A nanobody against the N-terminal domain of a shikimate dehydrogenase

The target is the substrate-binding N-terminal domain of a shikimate dehydrogenase protein from the Terrabacteria group. Its site spans a strand, a neighbouring helix and nearby loops. All structures and binding effects described here are computed, not measured.

Target sequence: MTSSVFLLGDPVSRSLSPAMQNAAFAALGIDCRYVLREVDRAGLAGAMAELRADERILGANVTIPHKESVIAFLDDVDPQAARIGAVNTISRQGARLKGWNTDVG

Starting nanobody sequence: EVQLVESGGGLVQPGGSLRLSCTASGMIRSIDLMGWYRQAPGNQRELAATINRNGKIIYADSVKGRFTISRDKNTVYLQMNSLKPEDTAVYYCHLIFYLDEYSGRNYWGQGTQVTVSS

Computed backbone of the complex, before any changes:
Amino acid sequence: MTSSVFLLGDPVSRSLSPAMQNAAFAALGIDCRYVLREVDRAGLAGAMAELRADERILGANVTIPHKESVIAFLDDVDPQAARIGAVNTISRQGARLKGWNTDVG
Amino acid sequence: EVQLVESGGGLVQPGGSLRLSCTASGMIRSIDLMGWYRQAPGNQRELAATINRNGKIIYADSVKGRFTISRDKNTVYLQMNSLKPEDTAVYYCHLIFYLDEYSGRNYWGQGTQVTVSS
């Protein structure tokens, strides 16, 4: 069963992150796919519901325009990300989702 | 270019049923998320139901037990039973699908009107 990690944003189709992340997974023998999820603001609720419901989705990176609005969908937010008011990284912790901001750390 | 074709809306009495369908066509490698949103006049578009590639299904609380989402390849269906006036809305098909191995992009249908008149 292949796990996945999303990059959530709009637009994200020109991102080079999948090439690098998937090459790293393959080199390390990790059965995981880094995939782009280009969703608009109206579609964010469905994408976050999917992330919460499907344990095979390990987490996500978040970019424009969702870094701020995604916070409402999380169970926990790292204090630094809360001070910034923006999340760029989401990890699954069992049934809970926690947000982080790695841009300033 | 990807095209979405929605059908199945209409006027129905309370307690009635409708079945919506939405078919994606074009150069599609795979479909990761399929779903239905709805928008009543004066309201924001809200999620009704989704199903992903792994078969995980989510329903809004307001439709649980009455609506059933299903898929067959590039087509998503919404069976709507026990319809109420509160279900009156424009229903939008929402798909996230891949044109290549790693890039999923979202697309919206044009919307189909569902009216439940008391």

Numbering runs sequentially along each chain, without an antibody numbering scheme. At the start, the binder's CDR3 pairs with the target strand at L36 and E38, while CDR1, CDR2 and framework residues face the target helix around G46 and E50 and the loop bearing D54. Each candidate adds binder mutations to the baseline, the best design so far, and is compared with it.

(1) With S103Y, predicted affinity rises. In CDR3, the serine only grazes target L36, whereas the tyrosine lies against target V12, S13, L36 and E38 and hydrogen-bonds to E38. A ring with a polar tip appears to suit this partly nonpolar, partly polar surface. The candidate becomes the baseline.

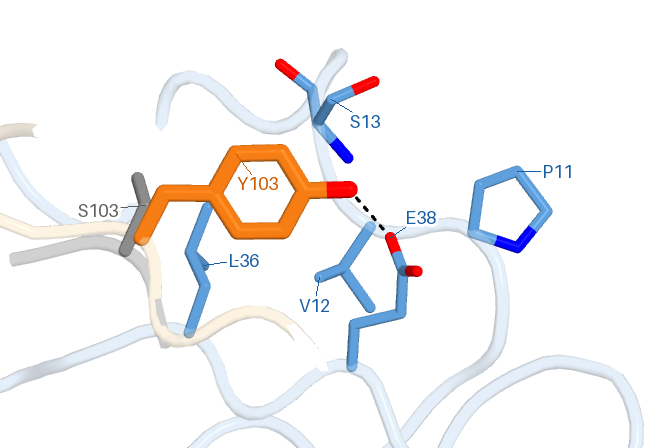
S103Y near target V12, S13, L36 and E38, with the old side chain gray, the new one orange and target residues blue. Each close-up shows one of several predicted models, with close polar atoms joined by dashes; a bond that most other predictions lack is treated as absent in the text.

(2) L33I comes out behind in the prediction. The CDR1 leucine rests against target E50, and the isoleucine variant has no reliable binding geometry. The residues are equal in size, so branching closer to the backbone may be the difficulty.

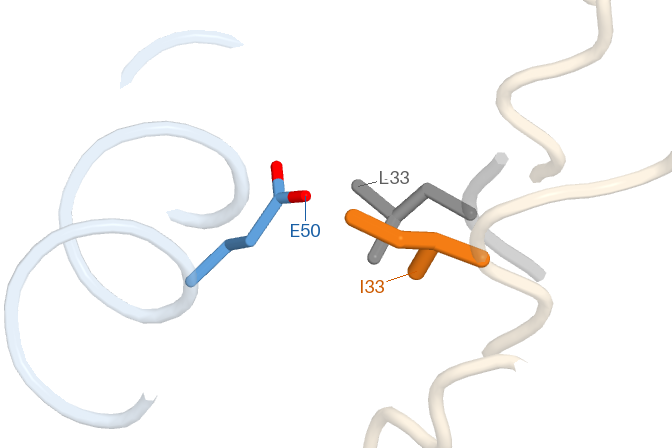
L33I beside target E50.

(3) The predicted effect of L33N is strongly negative, and the complex cannot be modelled with confidence. Asparagine resembles leucine in outline but is polar. This suggests that the contact with target E50 benefits from nonpolar surface, even though the glutamate is charged.

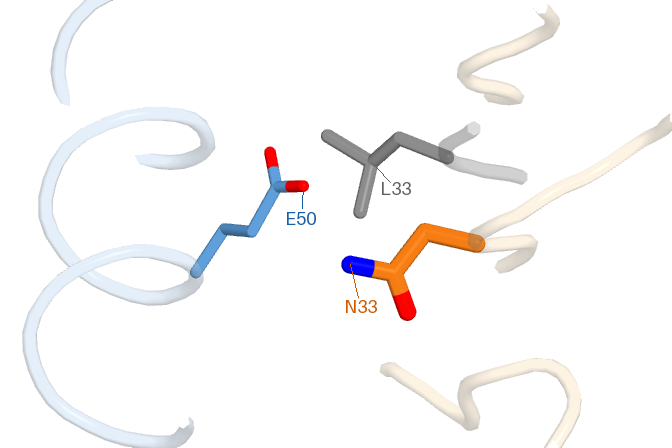
L33N with target E50.

(4) For N106H, predicted affinity falls sharply. The CDR3 asparagine sits against target E38 and V39, while the histidine variant's placement is uncertain. A rigid ring may fit poorly beside the strand, although no dependable structure shows this.

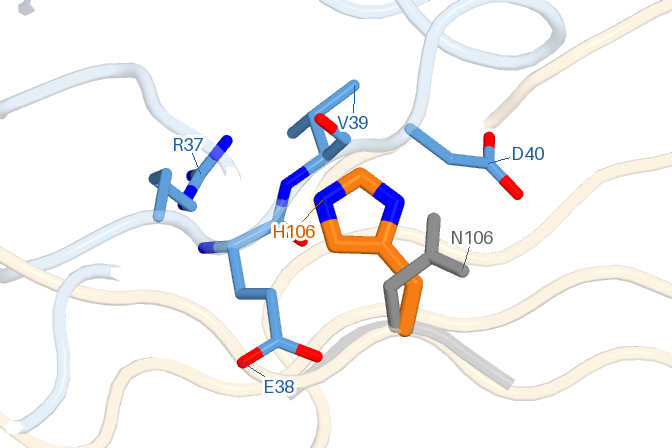
N106H laid onto the earlier pose, near target E38, V39 and D40.

(5) N54F and I96L together have a negative predicted effect. In the baseline, N54 of CDR2 hydrogen-bonds to target D54 and R56, and I96 of CDR3 contacts target R37. Phenylalanine cannot make those side-chain bonds, and leucine reshapes the nonpolar contact. With no reliable model of the complex, the loss cannot be assigned to either mutation.

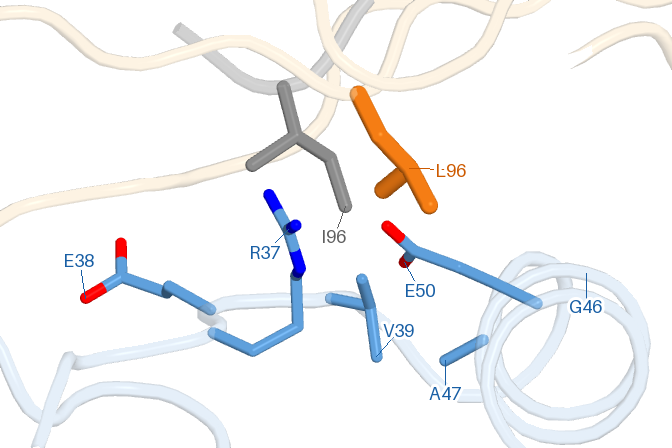
I96L near target R37, V39 and E50.

(6) G104S comes out far ahead in the prediction. The CDR3 serine keeps the glycine's backbone pairing with target L36 and E38, and adds hydrogen bonds to target R37 and the L36 backbone. A small hydroxyl probably reinforces the pairing without crowding it, and serine is also less flexible than glycine. Binder Y103 loses contact with target V12, but the candidate becomes the new baseline.

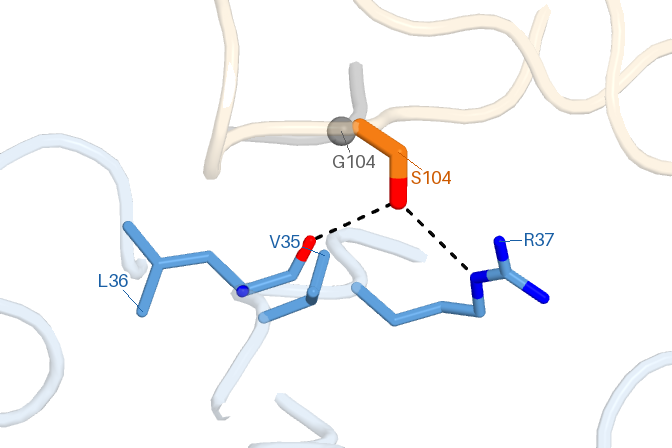
G104S alongside target V35, L36 and R37.

(7) Predicted affinity falls steeply with S104R, and no convincing bound arrangement emerges. The serine's hydrogen bonds lie at the pairing with the target strand. Arginine probably needs too much room there, and it would bring positive charge close to target R37.

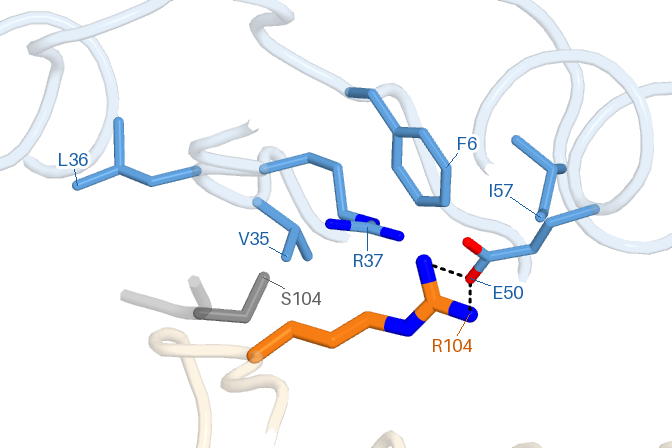
S104R among target V35, L36, R37 and E50.

(8) Combining S104W with N106H has a strongly negative predicted effect, and the binding mode is unresolved. Both replaced residues pair with the target strand, and N106 also contacts target V39 and bonds to the D40 backbone. Tryptophan may crowd the pairing, but N106H was already damaging alone, so this candidate says little about S104W itself.

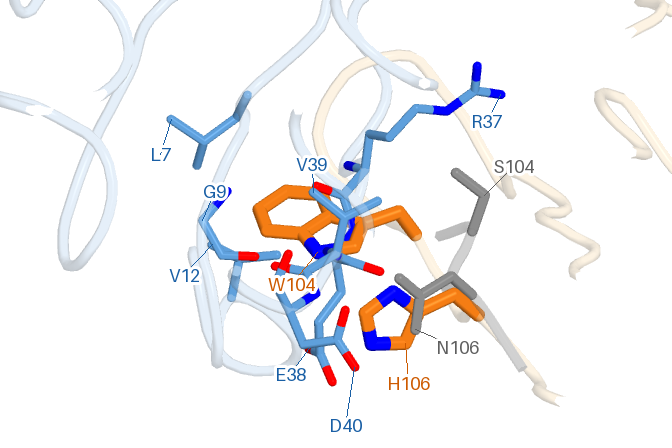
S104W and N106H laid onto the earlier pose, near target V12, R37, E38 and D40.

(9) L33I with Y103G comes out far behind in the prediction, without a trustworthy complex. Glycine removes the ring that meets target S13, L36 and E38, along with its hydrogen bond to E38. That plausibly adds to the cost, but L33I, at target E50, was already unfavorable on an earlier baseline.

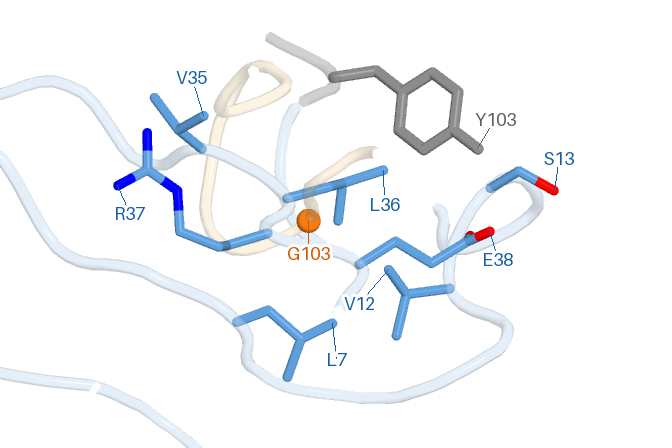
Y103G laid onto the earlier pose, near target S13, L36 and E38.

(10) The predicted effect of N106K is strongly negative. The asparagine contacts target V39 and the backbone of E38 and D40, whereas the lysine variant cannot be placed reliably. Lysine might seem a natural partner for these acidic residues, so the result cautions against choosing by nearby charge alone.

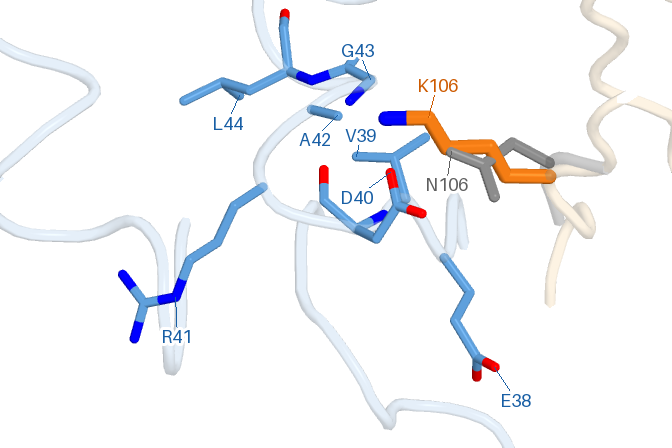
N106K laid onto the earlier pose, near target E38, V39, D40 and R41.

(11) With L33F, predicted affinity falls. Phenylalanine still meets target E50, but binder D32 no longer lies against target R37, and binder N54 loses its hydrogen bond to target D54. The larger ring may keep its own contact while displacing the surrounding loops.

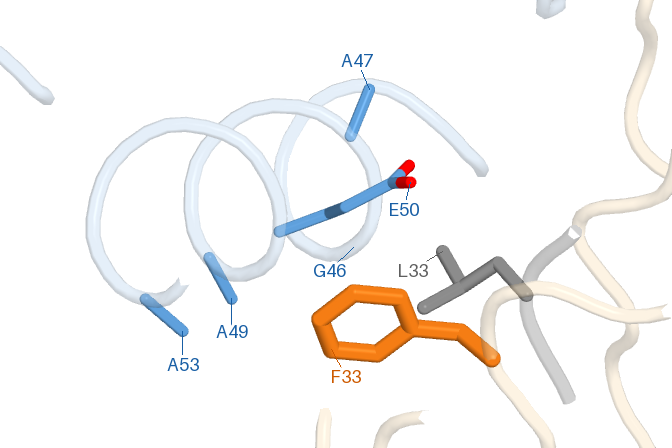
L33F facing target G46, A49, E50 and A53.

(12) R105I comes out well behind in the prediction, and its position on the target is uncertain. The CDR3 arginine lies against target E38. Isoleucine gives up both the reach and the positive charge that probably suit this acidic neighbour.

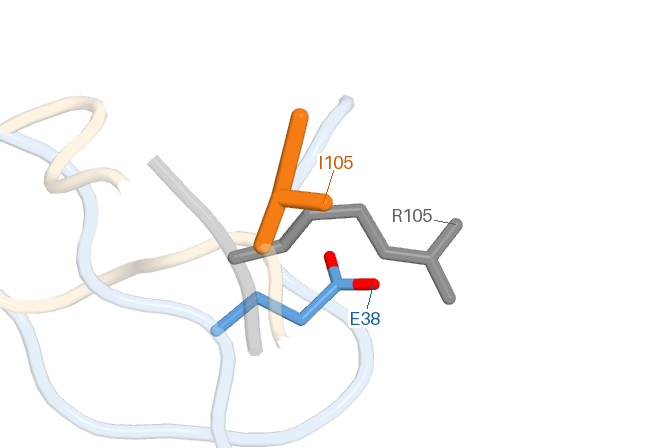
R105I laid onto the earlier pose, beside target E38.

(13) Predicted affinity falls markedly with I96D. The isoleucine's contacts with target R37 and V39 give way to a salt bridge with R37. Binder D32 also loses close contact with that arginine, and binder N54 loses its bonds to target D54 and R56. The new charge pair probably cannot repay the lost nonpolar contact and the cost of stripping water from an aspartate.

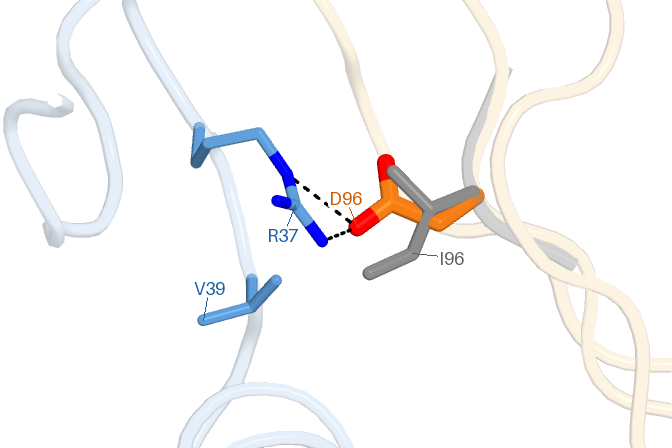
I96D near target R37 and V39.

(14) K56R leaves predicted affinity essentially unchanged. The CDR2 lysine touches target A53 and D54, while the arginine keeps the A53 contact and hydrogen-bonds to its backbone. Binder N54 loses its bonds to target D54 and R56, so gains and losses may cancel. The baseline keeps lysine.

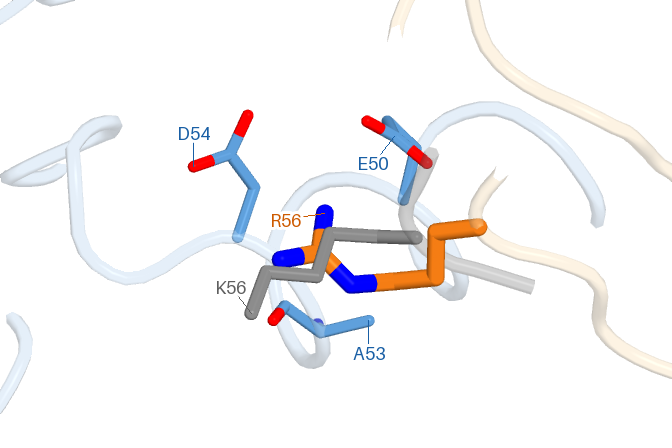
K56R near target E50, A53 and D54.

(15) N52D has a strongly negative predicted effect. The CDR2 asparagine hydrogen-bonds to target E50 and D54, but aspartate cannot donate such bonds and puts a negative charge beside D54. Binder N54 again loses its bonds to target D54 and R56. Because that loss was tolerated with K56R, the missing donor and the repulsion are the likelier causes.

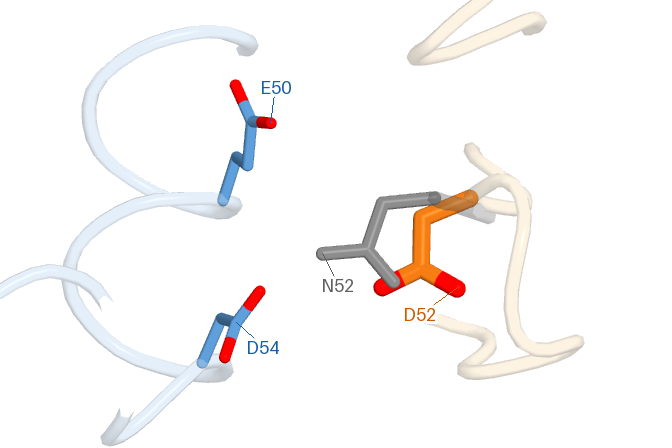
N52D with target E50 and D54.

(16) I58A and N106E together come out ahead in the prediction. In CDR2, alanine keeps the isoleucine's contact with target A49 but no longer reaches A53. The glutamate preserves the bonds to the backbone of target E38 and D40 and the contact with V39, and now lies against D40 despite their like charges. Framework R45 of the binder gains a contact with target A42. The contacts do not clearly explain the gain, and neither mutation is tested alone. Both enter the baseline.

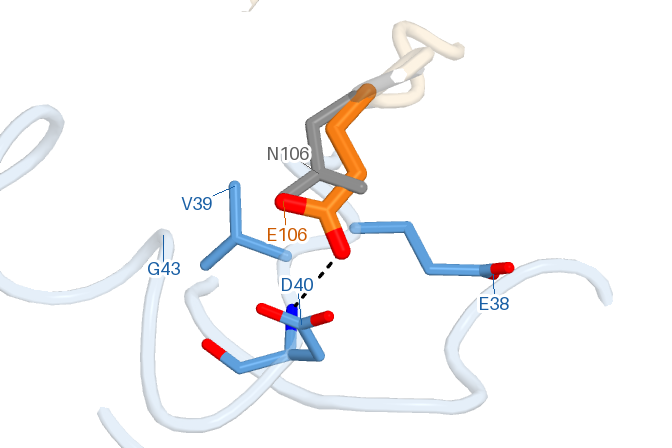
N106E near target E38, V39, D40 and G43.

(17) The predicted effect of E101D is about neutral. This CDR3 position hydrogen-bonds to target R33 through backbone, which may explain why a shorter side chain matters little. Binder Y102 loses contact with target R33, and binder E106 comes near the like-charged target D10. The mutation is not carried forward.

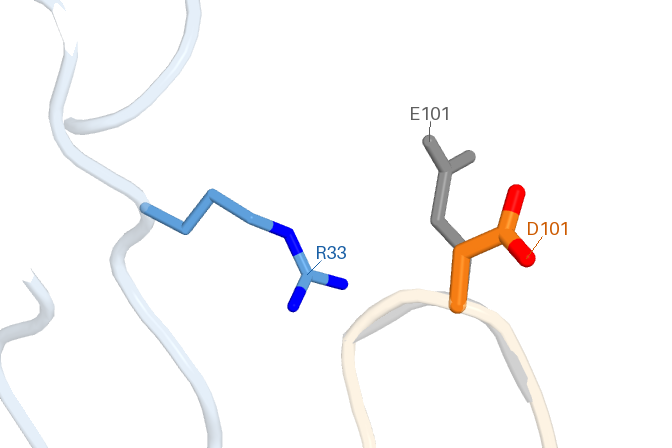
E101D beside target R33.

(18) With L33D, predicted affinity falls sharply, and no dependable complex is obtained. Aspartate would replace the leucine against target E50 with a like charge. Across this position, polar replacements fare worse than nonpolar ones, which suggests a need for both hydrophobicity and leucine's shape.

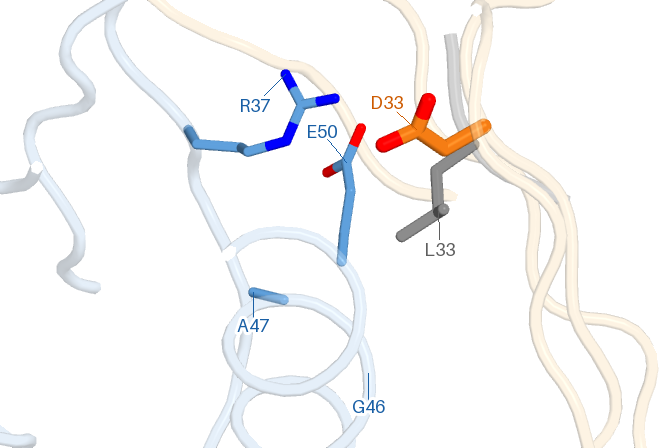
L33D laid onto the earlier pose, near target R37, G46 and E50.

(19) Y98T with Y102D comes out roughly level in the prediction. In CDR3, threonine gives up the tyrosine's contact with target V35. At 102, aspartate keeps the P18 contact and L36 backbone pairing on the target, and trades ring contacts for a hydrogen bond to target N22 and a salt bridge with target R33. Elsewhere, binder D32 moves away from the like-charged target E50, binder R45 leaves target A42, and binder E101 loses its bond to target R33. These changes may offset one another, and the baseline stands.

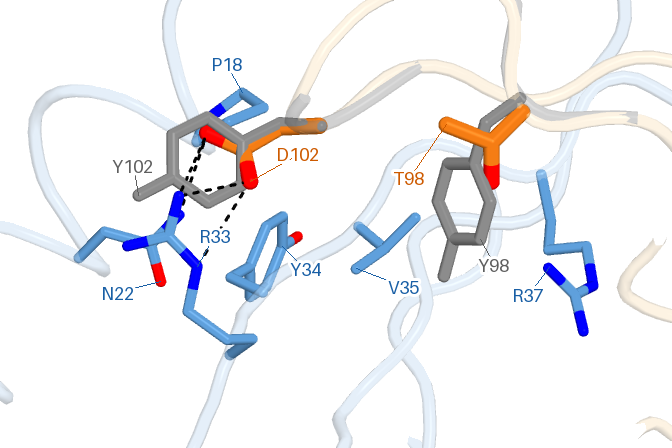
Y98T and Y102D near target P18, N22, R33 and V35.

The best design overall is candidate 16, carrying I58A, S103Y, G104S and N106E. It comes out far ahead of the start in the prediction, with a confidently modelled interface.

Final sequence: EVQLVESGGGLVQPGGSLRLSCTASGMIRSIDLMGWYRQAPGNQRELAATINRNGKIAYADSVKGRFTISRDKNTVYLQMNSLKPEDTAVYYCHLIFYLDEYYSREYWGQGTQVTVSS

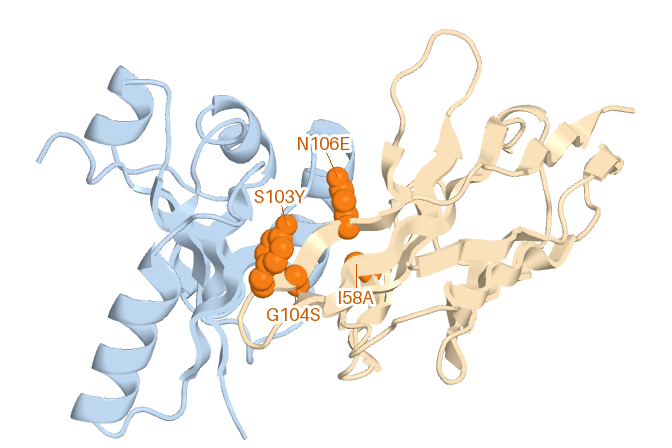
The final complex, with the target pale blue, the binder pale orange and side chains that differ from the start as orange spheres.

On this target, the predictions favor a CDR3 whose backbone pairs with target L36 and E38. Along that stretch of the binder, they favor tyrosine at 103 to cover the adjacent surface, a small hydrogen-bonding serine at 104, and arginine at 105 beside target E38. Position 106 accepts asparagine, or glutamate in combination with alanine at 58. Isoleucine at 96 supplies nonpolar contact with target R37.

Toward the target helix, the predictions favor leucine at binder position 33 and a neutral hydrogen-bond donor, asparagine, at 52 facing target E50 and D54. There is more latitude at binder positions 56 and 101, and at 98 and 102 when changed together.

The predictions argue against bulk at binder position 104, histidine or lysine at 106, isoleucine at 105, any tested replacement at 33, and aspartate at 52 or 96. Fit and preserved hydrogen bonds appear to be better guides here than simply placing an opposite charge near a target residue.